# A nanobody against a DUF961 protein

The target was a DUF961 domain-containing protein from Lactobacillaceae.

Target sequence: MPLKYVIPTVETFGKLTFEGKDREVTGGRSRIATGVVYNLLSEKQAELIEVQIPARAGSKTFETDTEIELVNPKLEPTGRSTGDEAIASWKLTAENIKKKGDK

Starting nanobody sequence: EVQLVESGGGVVQPGGSLRLSCAASGFIFSKLSNYWYRQAAGIERELIASISQAGFIYYVDSVKGRFTISRDNSENTMYLQMNSLRAEDTGLYYCASKFRPDDDDDSPSTIYWGQGTLVTVSS

Computed backbone of the complex, before any changes:
Amino acid sequence: MPLKYVIPTVETFGKLTFEGKDREVTGGRSRIATGVVYNLLSEKQAELIEVQIPARAGSKTFETDTEIELVNPKLEPTGRSTGDEAIASWKLTAENIKKKGDK
Amino acid sequence: EVQLVESGGGVVQPGGSLRLSCAASGFIFSKLSNYWYRQAAGIERELIASISQAGFIYYVDSVKGRFTISRDNSENTMYLQMNSLRAEDTGLYYCASKFRPDDDDDSPSTIYWGQGTLVTVSS
């Protein structure tokens, strides 16, 4: 049975820091953004990761390197083809992101 | 086929400078987020600099003020200018780029990696 998603814990990414907005997501035919993708640097993964937040959470602007908390995050496995190869990857979503210590 | 090729590594004394290049084929840098990573012996690869698709630039604290990332869109090439080099900057330097299909903004990005170029800072 394929998993639909997992709930990451604090240990999954460790410290997360804000590294800017990457793009807006329109979700197909609408010209209105339904989500926004942000770049976060993960201490534990030692990688820049993406998180997608619903647009209703509001646009997020933080200073570079601000420590961030994820609100109700989910990790979903994904797969796609590029040329002759299939590529597996992970999609991270959350209901919101906020500065560590904010409500 | 997507390819990234780094060049410009070498041996340099502390306080010296090097400029790394990353040439891309099979895609256009200006439409992607681009990164420099380095890997010292016995340590996991670390992100040291990036320039996002939207033009935001990031540096890790240890290189701020010494390293400069840039892109030349006419040459489809990314650069890392490294000044005031220190022994702890020794390592393999990789360029990387995010890729995502243009018609699927809901899909996560994939990262493509170069082969690496060696930088040695030794007195």
């Amino acid at each position: 049975m394929p998993l639909k998603y997992v709930i990451p814990t604090v240990e999954t990414f460790g410290k997360l820091t804000f590294e800017g907005k990457d793009r807006e997501v329109t979700g197909g035919r609408s010209r209105i953004a339904t989500g926004v993708v942000y770049n976060l640097l993960s201490e534990k993964q030692a990688e820049l990761i993406e998180v997608q937040i619903p647009a209703r959470a509001g646009s997020k602007t933080f200073e570079t390197d601000t420590e961030i908390e994820l609100v109700n995050p989910k990790l979903e496995p994904t797969g796609r083809s590029t040329g002759d190869e299939a590529i597996a990857s992970w999609k991270l979503t959350a209901e919101n992101i906020k500065k560590k210590g904010d409500k | 086929e997507v390819q990234l090729v780094e060049s410009g590594g070498g041996v340099v004394q502390p306080g010296g400078s090097l400029r790394l290049s990353c040439a891309a084929s099979g895609f256009i840098f200006s439409k992607l987020s681009n990164y420099w990573y380095r890997q010292a012996a016995g340590i996991e690869r670390e992100l040291i600099a990036s320039i996002s698709q939207a033009g935001f630039i990031y540096y890790v604290d240890s290189v701020k003020g010494r390293f400069t990332i840039s892109r030349d869109n006419s040459e489809n090439t990314m650069y890392l200018q490294m000044n005031s080099l220190r022994a702890e900057d020794t390592g393999l330097y990789y360029c990387a780029s995010k890729f995502r299909p243009d018609d699927d903004d809901d899909s996560p990005s994939t990262i493509y990696w170069g082969q690496g170029t060696l930088v040695t800072v030794s007195s």

The site lay mostly on the target's β-strands and included a stretch running from E19 to G27. It mixed acidic target residues (D22, E47, E50) with basic ones (R23, R80, K91) and nonpolar ones (V25, L41, L48, I87). Numbering is sequential along each chain and follows no antibody scheme.

All structures and outcomes were computed rather than measured, with each edit judged by its predicted effect on the interface. Every mutant was made from, and compared with, the best design so far, called the working design.

## The CDR loops

The first mutant, Y35->T in CDR1, left the modelled interaction about as strong as before and was not kept. A large aromatic side chain became a small, branched one. Neither the start nor this mutant could be placed reliably on the target, so the residue's role could not be read.

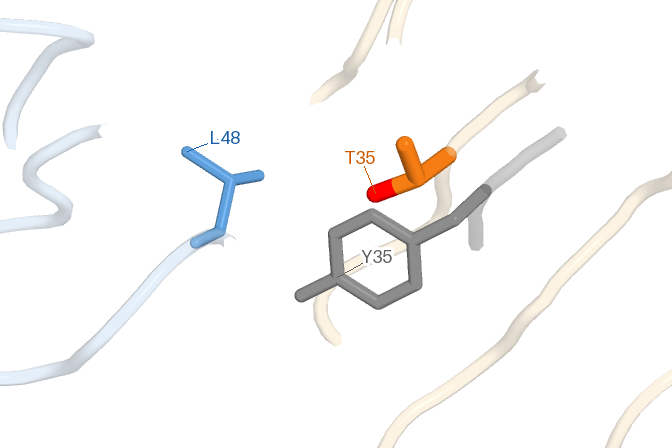
Binder edit Y35->T with target L48, showing the old side chain in gray, the new one in orange and the target in blue. These views use one predicted model apiece and draw its polar contacts as dashes; some don't hold up in repeat predictions, and the text doesn't count them.

Together, K98->R and T110->S in CDR3 were predicted to destabilize the complex. Both edits were conservative: arginine kept the positive charge, and serine kept the hydroxyl. With the binding geometry unresolved, neither could be singled out as the cause.

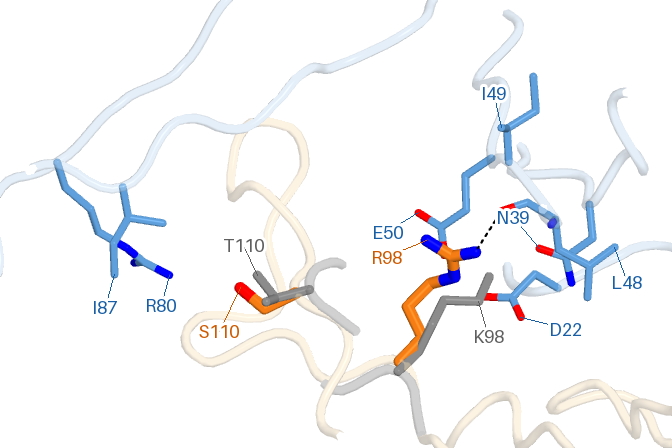
Binder edits K98->R and T110->S with target residues including D22, E50, R80 and I87.

In CDR2, F56->M made no appreciable difference to the prediction and was set aside. A flexible, nonpolar chain replaced a rigid ring, but there were no dependable contacts to compare.

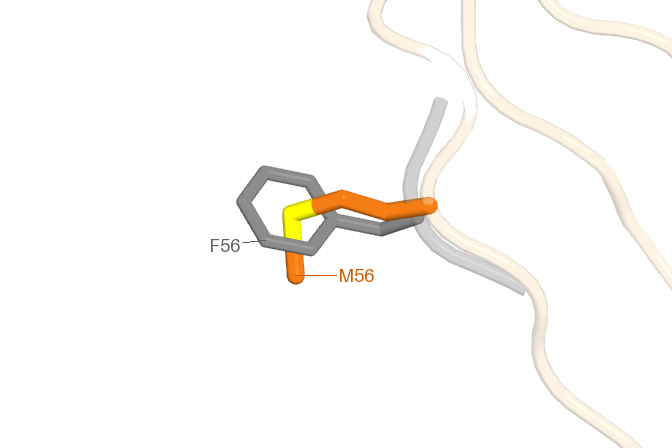
Binder edit F56->M, with the old binder overlaid on the new pose and no target residue within drawing range.

The K98->N mutant was predicted to bind more weakly. This edit shortened a CDR3 side chain and removed its charge. Length or positive charge may therefore have mattered here, although the uncertain placement identified no partner on the target.

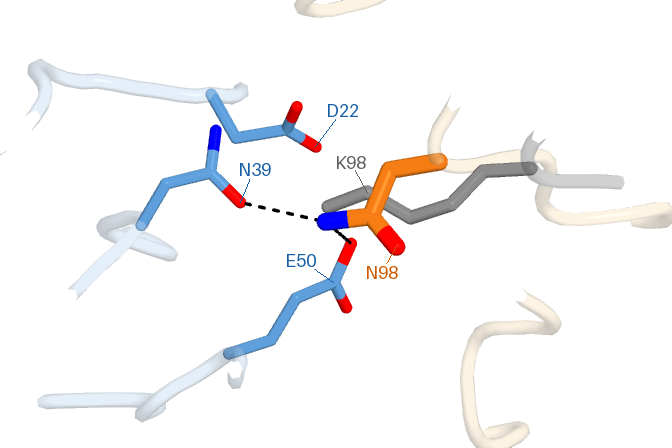
Binder edit K98->N with target D22, N39 and E50.

Combining S52->D in CDR2 with D105->Y in CDR3 was computed to be unfavorable. One loop gained a negative charge, while the other exchanged one for an aromatic ring. No trustworthy contacts explained the decline.

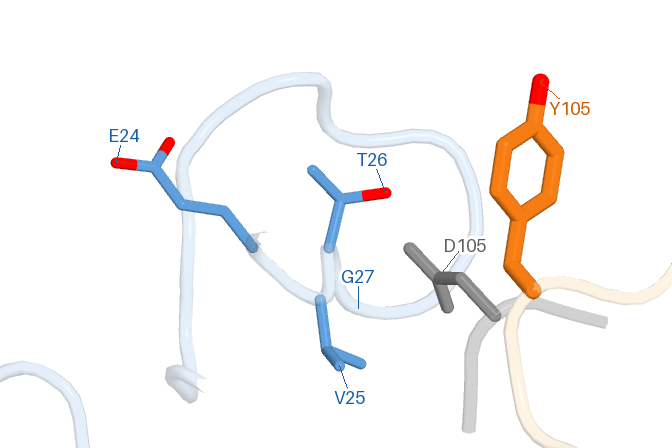
Binder edit D105->Y with target E24, V25, T26 and G27.

With S33->Y in CDR1 and F99->H in CDR3, the modelled interface deteriorated. Position 33 became much bulkier and position 99 more polar. Either could have been responsible, and the nanobody's orientation remained unsettled.

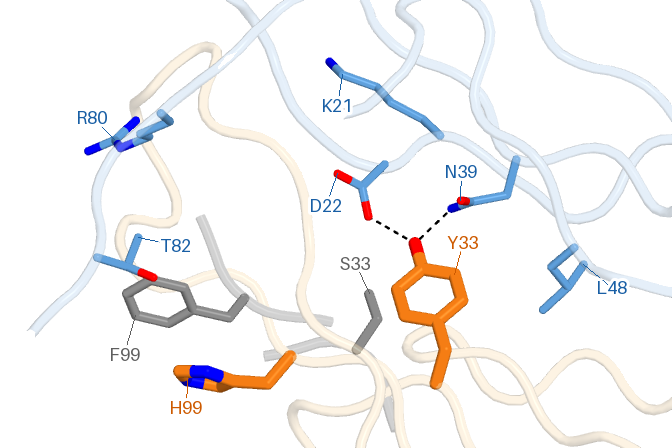
Binder edits S33->Y and F99->H with target residues including K21, D22 and R80.

The CDR3 pair K98->Y and R100->D weakened the modelled interaction. It removed one positive charge and reversed another. That could have suited the site's acidic residues poorly, though no reliable structure supported this inference.

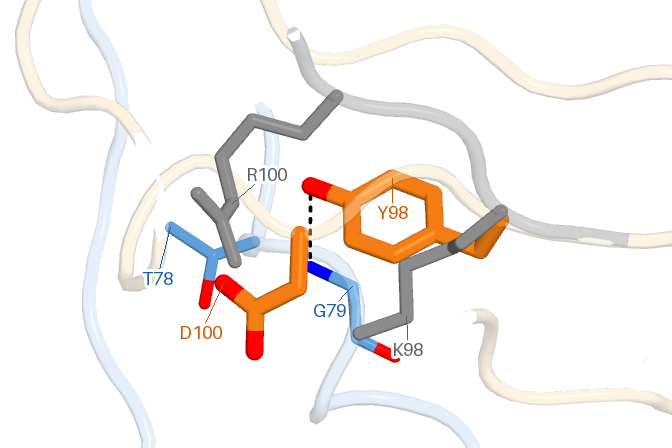
Binder edits K98->Y and R100->D with target T78 and G79, the old binder overlaid on the new pose.

In CDR2, Q53->H with Y58->R was computed to be roughly neutral, so the start remained the working design. An amide became an imidazole and an aromatic residue became a basic one, but the contacts were still indeterminate.

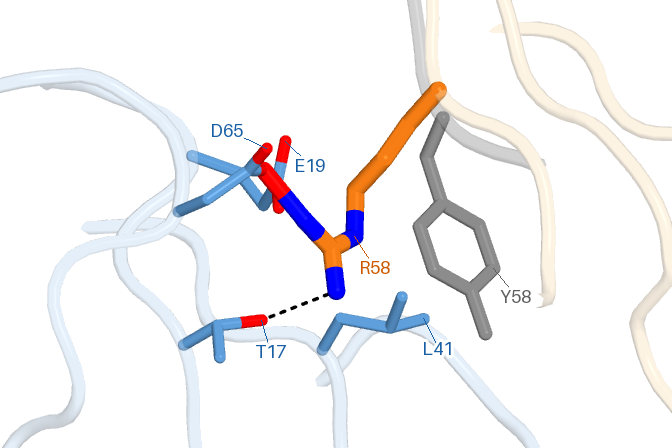
Binder edit Y58->R with target T17, E19, L41 and D65, the old binder overlaid on the new pose.

## CDR3 and the strands bearing target E50 and R80

Pairing K98->R with S109->A was predicted to stabilize the complex, and this mutant became the working design. The nanobody now took a well-defined position. Its R98 lay against target E50 in a salt bridge, while its A109 grazed target I87 and S89. Arginine's broad, charged tip suits a carboxylate, and alanine may have suited the nonpolar I87. However, K98->R had fared worse alongside T110->S, so the credit belonged to the pair.

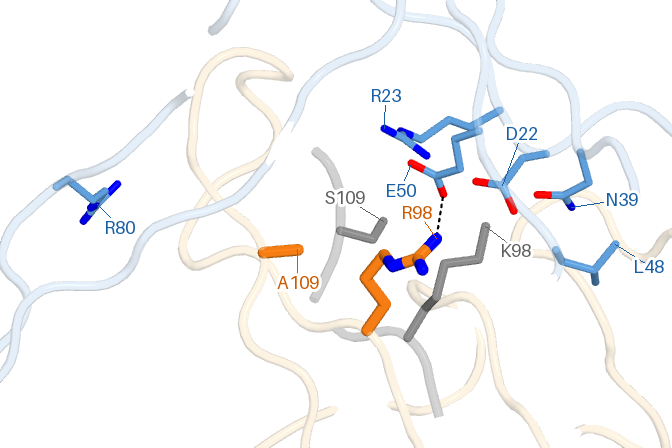
Binder edits K98->R and S109->A with target residues including D22, L48, E50 and R80.

After D104->I, the modelled interaction got weaker. Binder D104 had made no persistent target contact, yet the mutant's placement became uncertain. Lost contacts could not explain this, though isoleucine may have altered the loop's shape.

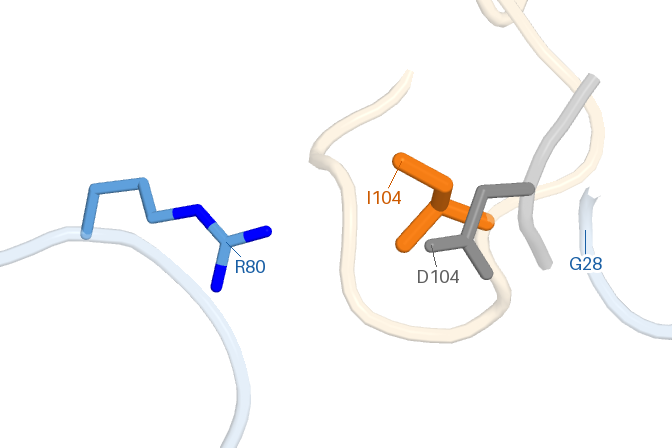
Binder edit D104->I with target G28 and R80.

Taken together, D102->L and P108->L were computed to be strongly unfavorable. Binder D102 had brushed target R80 and binder P108 had rested against it, whereas the mutant had no settled orientation. Losing proline's backbone restraint was a plausible cause, but neither edit was tested alone.

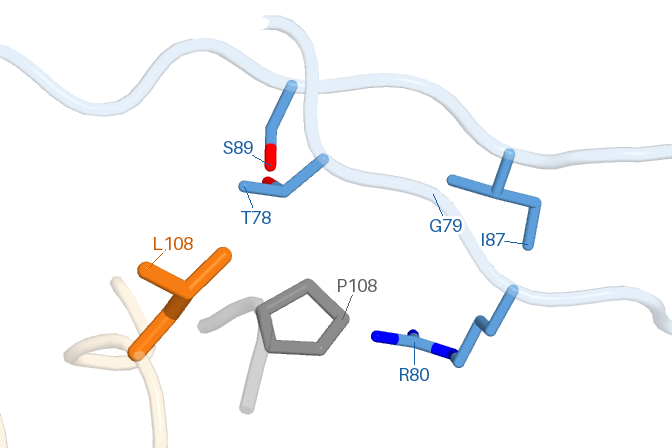
Binder edit P108->L with target T78, G79, R80, I87 and S89.

A mutant carrying R98->G and D103->S was predicted to bind far more weakly. It could not be positioned reliably. Glycine had no side chain to replace the salt bridge to target E50, while binder D103 had lacked a regular partner, making position 98 the likelier cause.

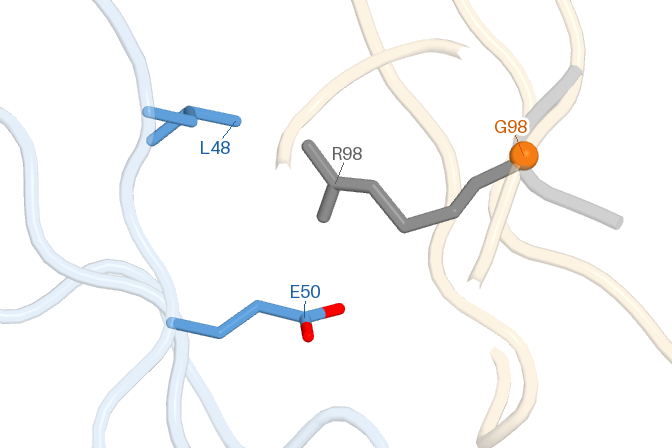
Binder edit R98->G with target L48 and E50, the mutant overlaid on the earlier design's pose.

With I111->L, the modelled interface deteriorated sharply. Binder I111 had no lasting contact with the target, yet moving its side-chain branch left the complex ill-defined. The contacts offered no explanation, although isoleucine may have supported CDR3 from within.

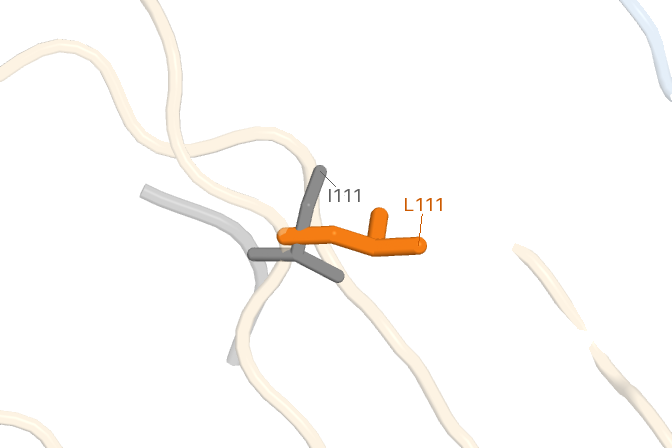
Binder edit I111->L, with no target residue near enough to draw.

## The loops and the target stretch from G20 to T26

Together, L32->H in CDR1 and F56->S in CDR2 strengthened the modelled interaction, and both were carried forward. Neither residue at position 32 consistently touched the target. Binder F56 had leaned on target G20 and K21, whereas S56 kept the G20 contact and hydrogen-bonded to the K21 backbone. Elsewhere, binder T110 and the P108 backbone gained hydrogen bonds to target R80. A small hydroxyl plausibly suited the accessible target backbone, though an indirect contribution from binder H32 remained possible.

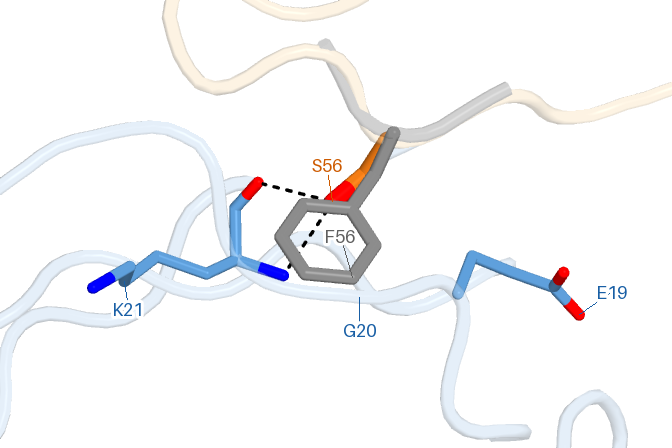
Binder edit F56->S with target E19, G20 and K21.

The CDR3 edit F99->V improved the modelled interface and joined the working design. Both side chains only skimmed target R80. Binder D105, however, gave up a salt bridge with target R23, hydrogen-bonded to it through its own backbone instead, and gained hydrogen bonds to the side chain and backbone of target T26. The smaller, nonpolar valine may have let the loop settle differently.

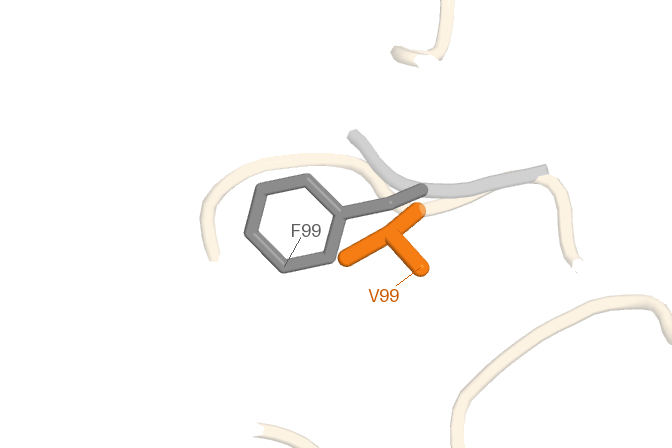
Binder edit F99->V, with no target residue within drawing range.

Combining V99->E with D105->Y was predicted to destabilize the complex greatly. Neither new residue held a target contact, so the links from position 105 to target R23, V25 and T26 vanished. Binder P101, D106 and P108 also lost their packing against target R80, V25 and T78, respectively. Tyrosine's bulk or glutamate's charge may have displaced the loop.

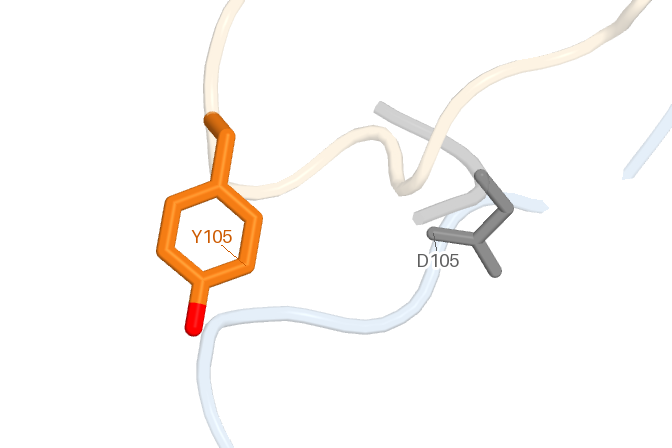
Binder edit D105->Y, with the old binder overlaid on the new pose and no target residue drawn.

In CDR2, Q53->N was computed to be unfavorable. Binder Q53 had rested on target R23. The shorter N53 kept that contact and added packing and a backbone hydrogen bond with target D22. However, binder R100 lost its salt bridge to target E50, and binder S107 and P108 lost packing against target R80 and I87, respectively. These CDR3 losses apparently outweighed the local gain.

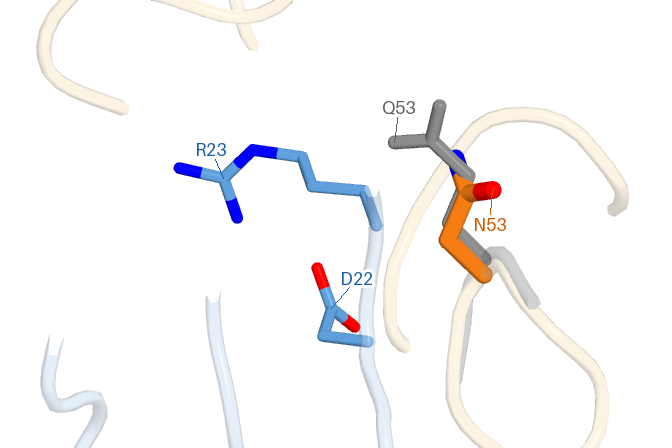
Binder edit Q53->N with target D22 and R23.

## The whole interface

The best design carried L32->H, F56->S, K98->R, F99->V and S109->A. It was predicted to bind far more tightly than the start, through a confidently modelled interface.

Final nanobody sequence: EVQLVESGGGVVQPGGSLRLSCAASGFIFSKHSNYWYRQAAGIERELIASISQAGSIYYVDSVKGRFTISRDNSENTMYLQMNSLRAEDTGLYYCASRVRPDDDDDSPATIYWGQGTLVTVSS

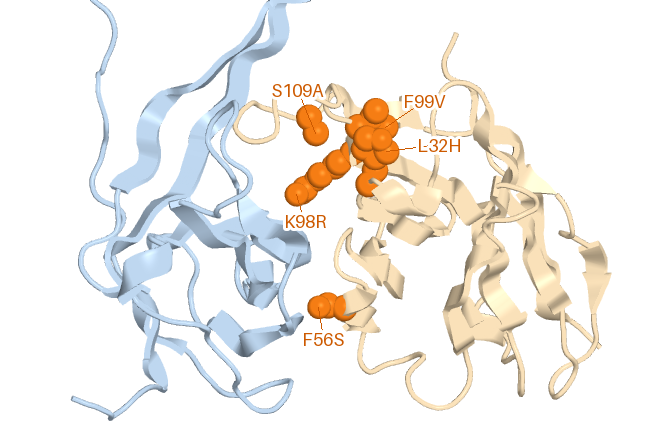
The final complex, with the target pale blue, the binder pale orange and side chains that differ from the start as orange spheres.

The predictions favored long, basic side chains at binder positions 98 and 100, both paired with target E50. Along target G20 to R23, they favored small hydrogen-bonding residues at binder positions 33, 52 and 56, and glutamine over asparagine at 53. Binder Y37, L47 and Y58 supplied larger surfaces against the patch formed by target L41, E47 and L48. Many of these roles were inferred from contacts rather than isolated edits.

In the rest of CDR3, the favored design had valine at 99, D105 hydrogen-bonded to target T26, D106 paired with target K91, and its P101, S107, P108 and T110 gathered around target R80. The predictions argued against removing the charges at 98 and 100, against mutants with bulky replacements at 105 or 108, and against assuming that binder residues without target contacts, such as D104 and I111, were free to change.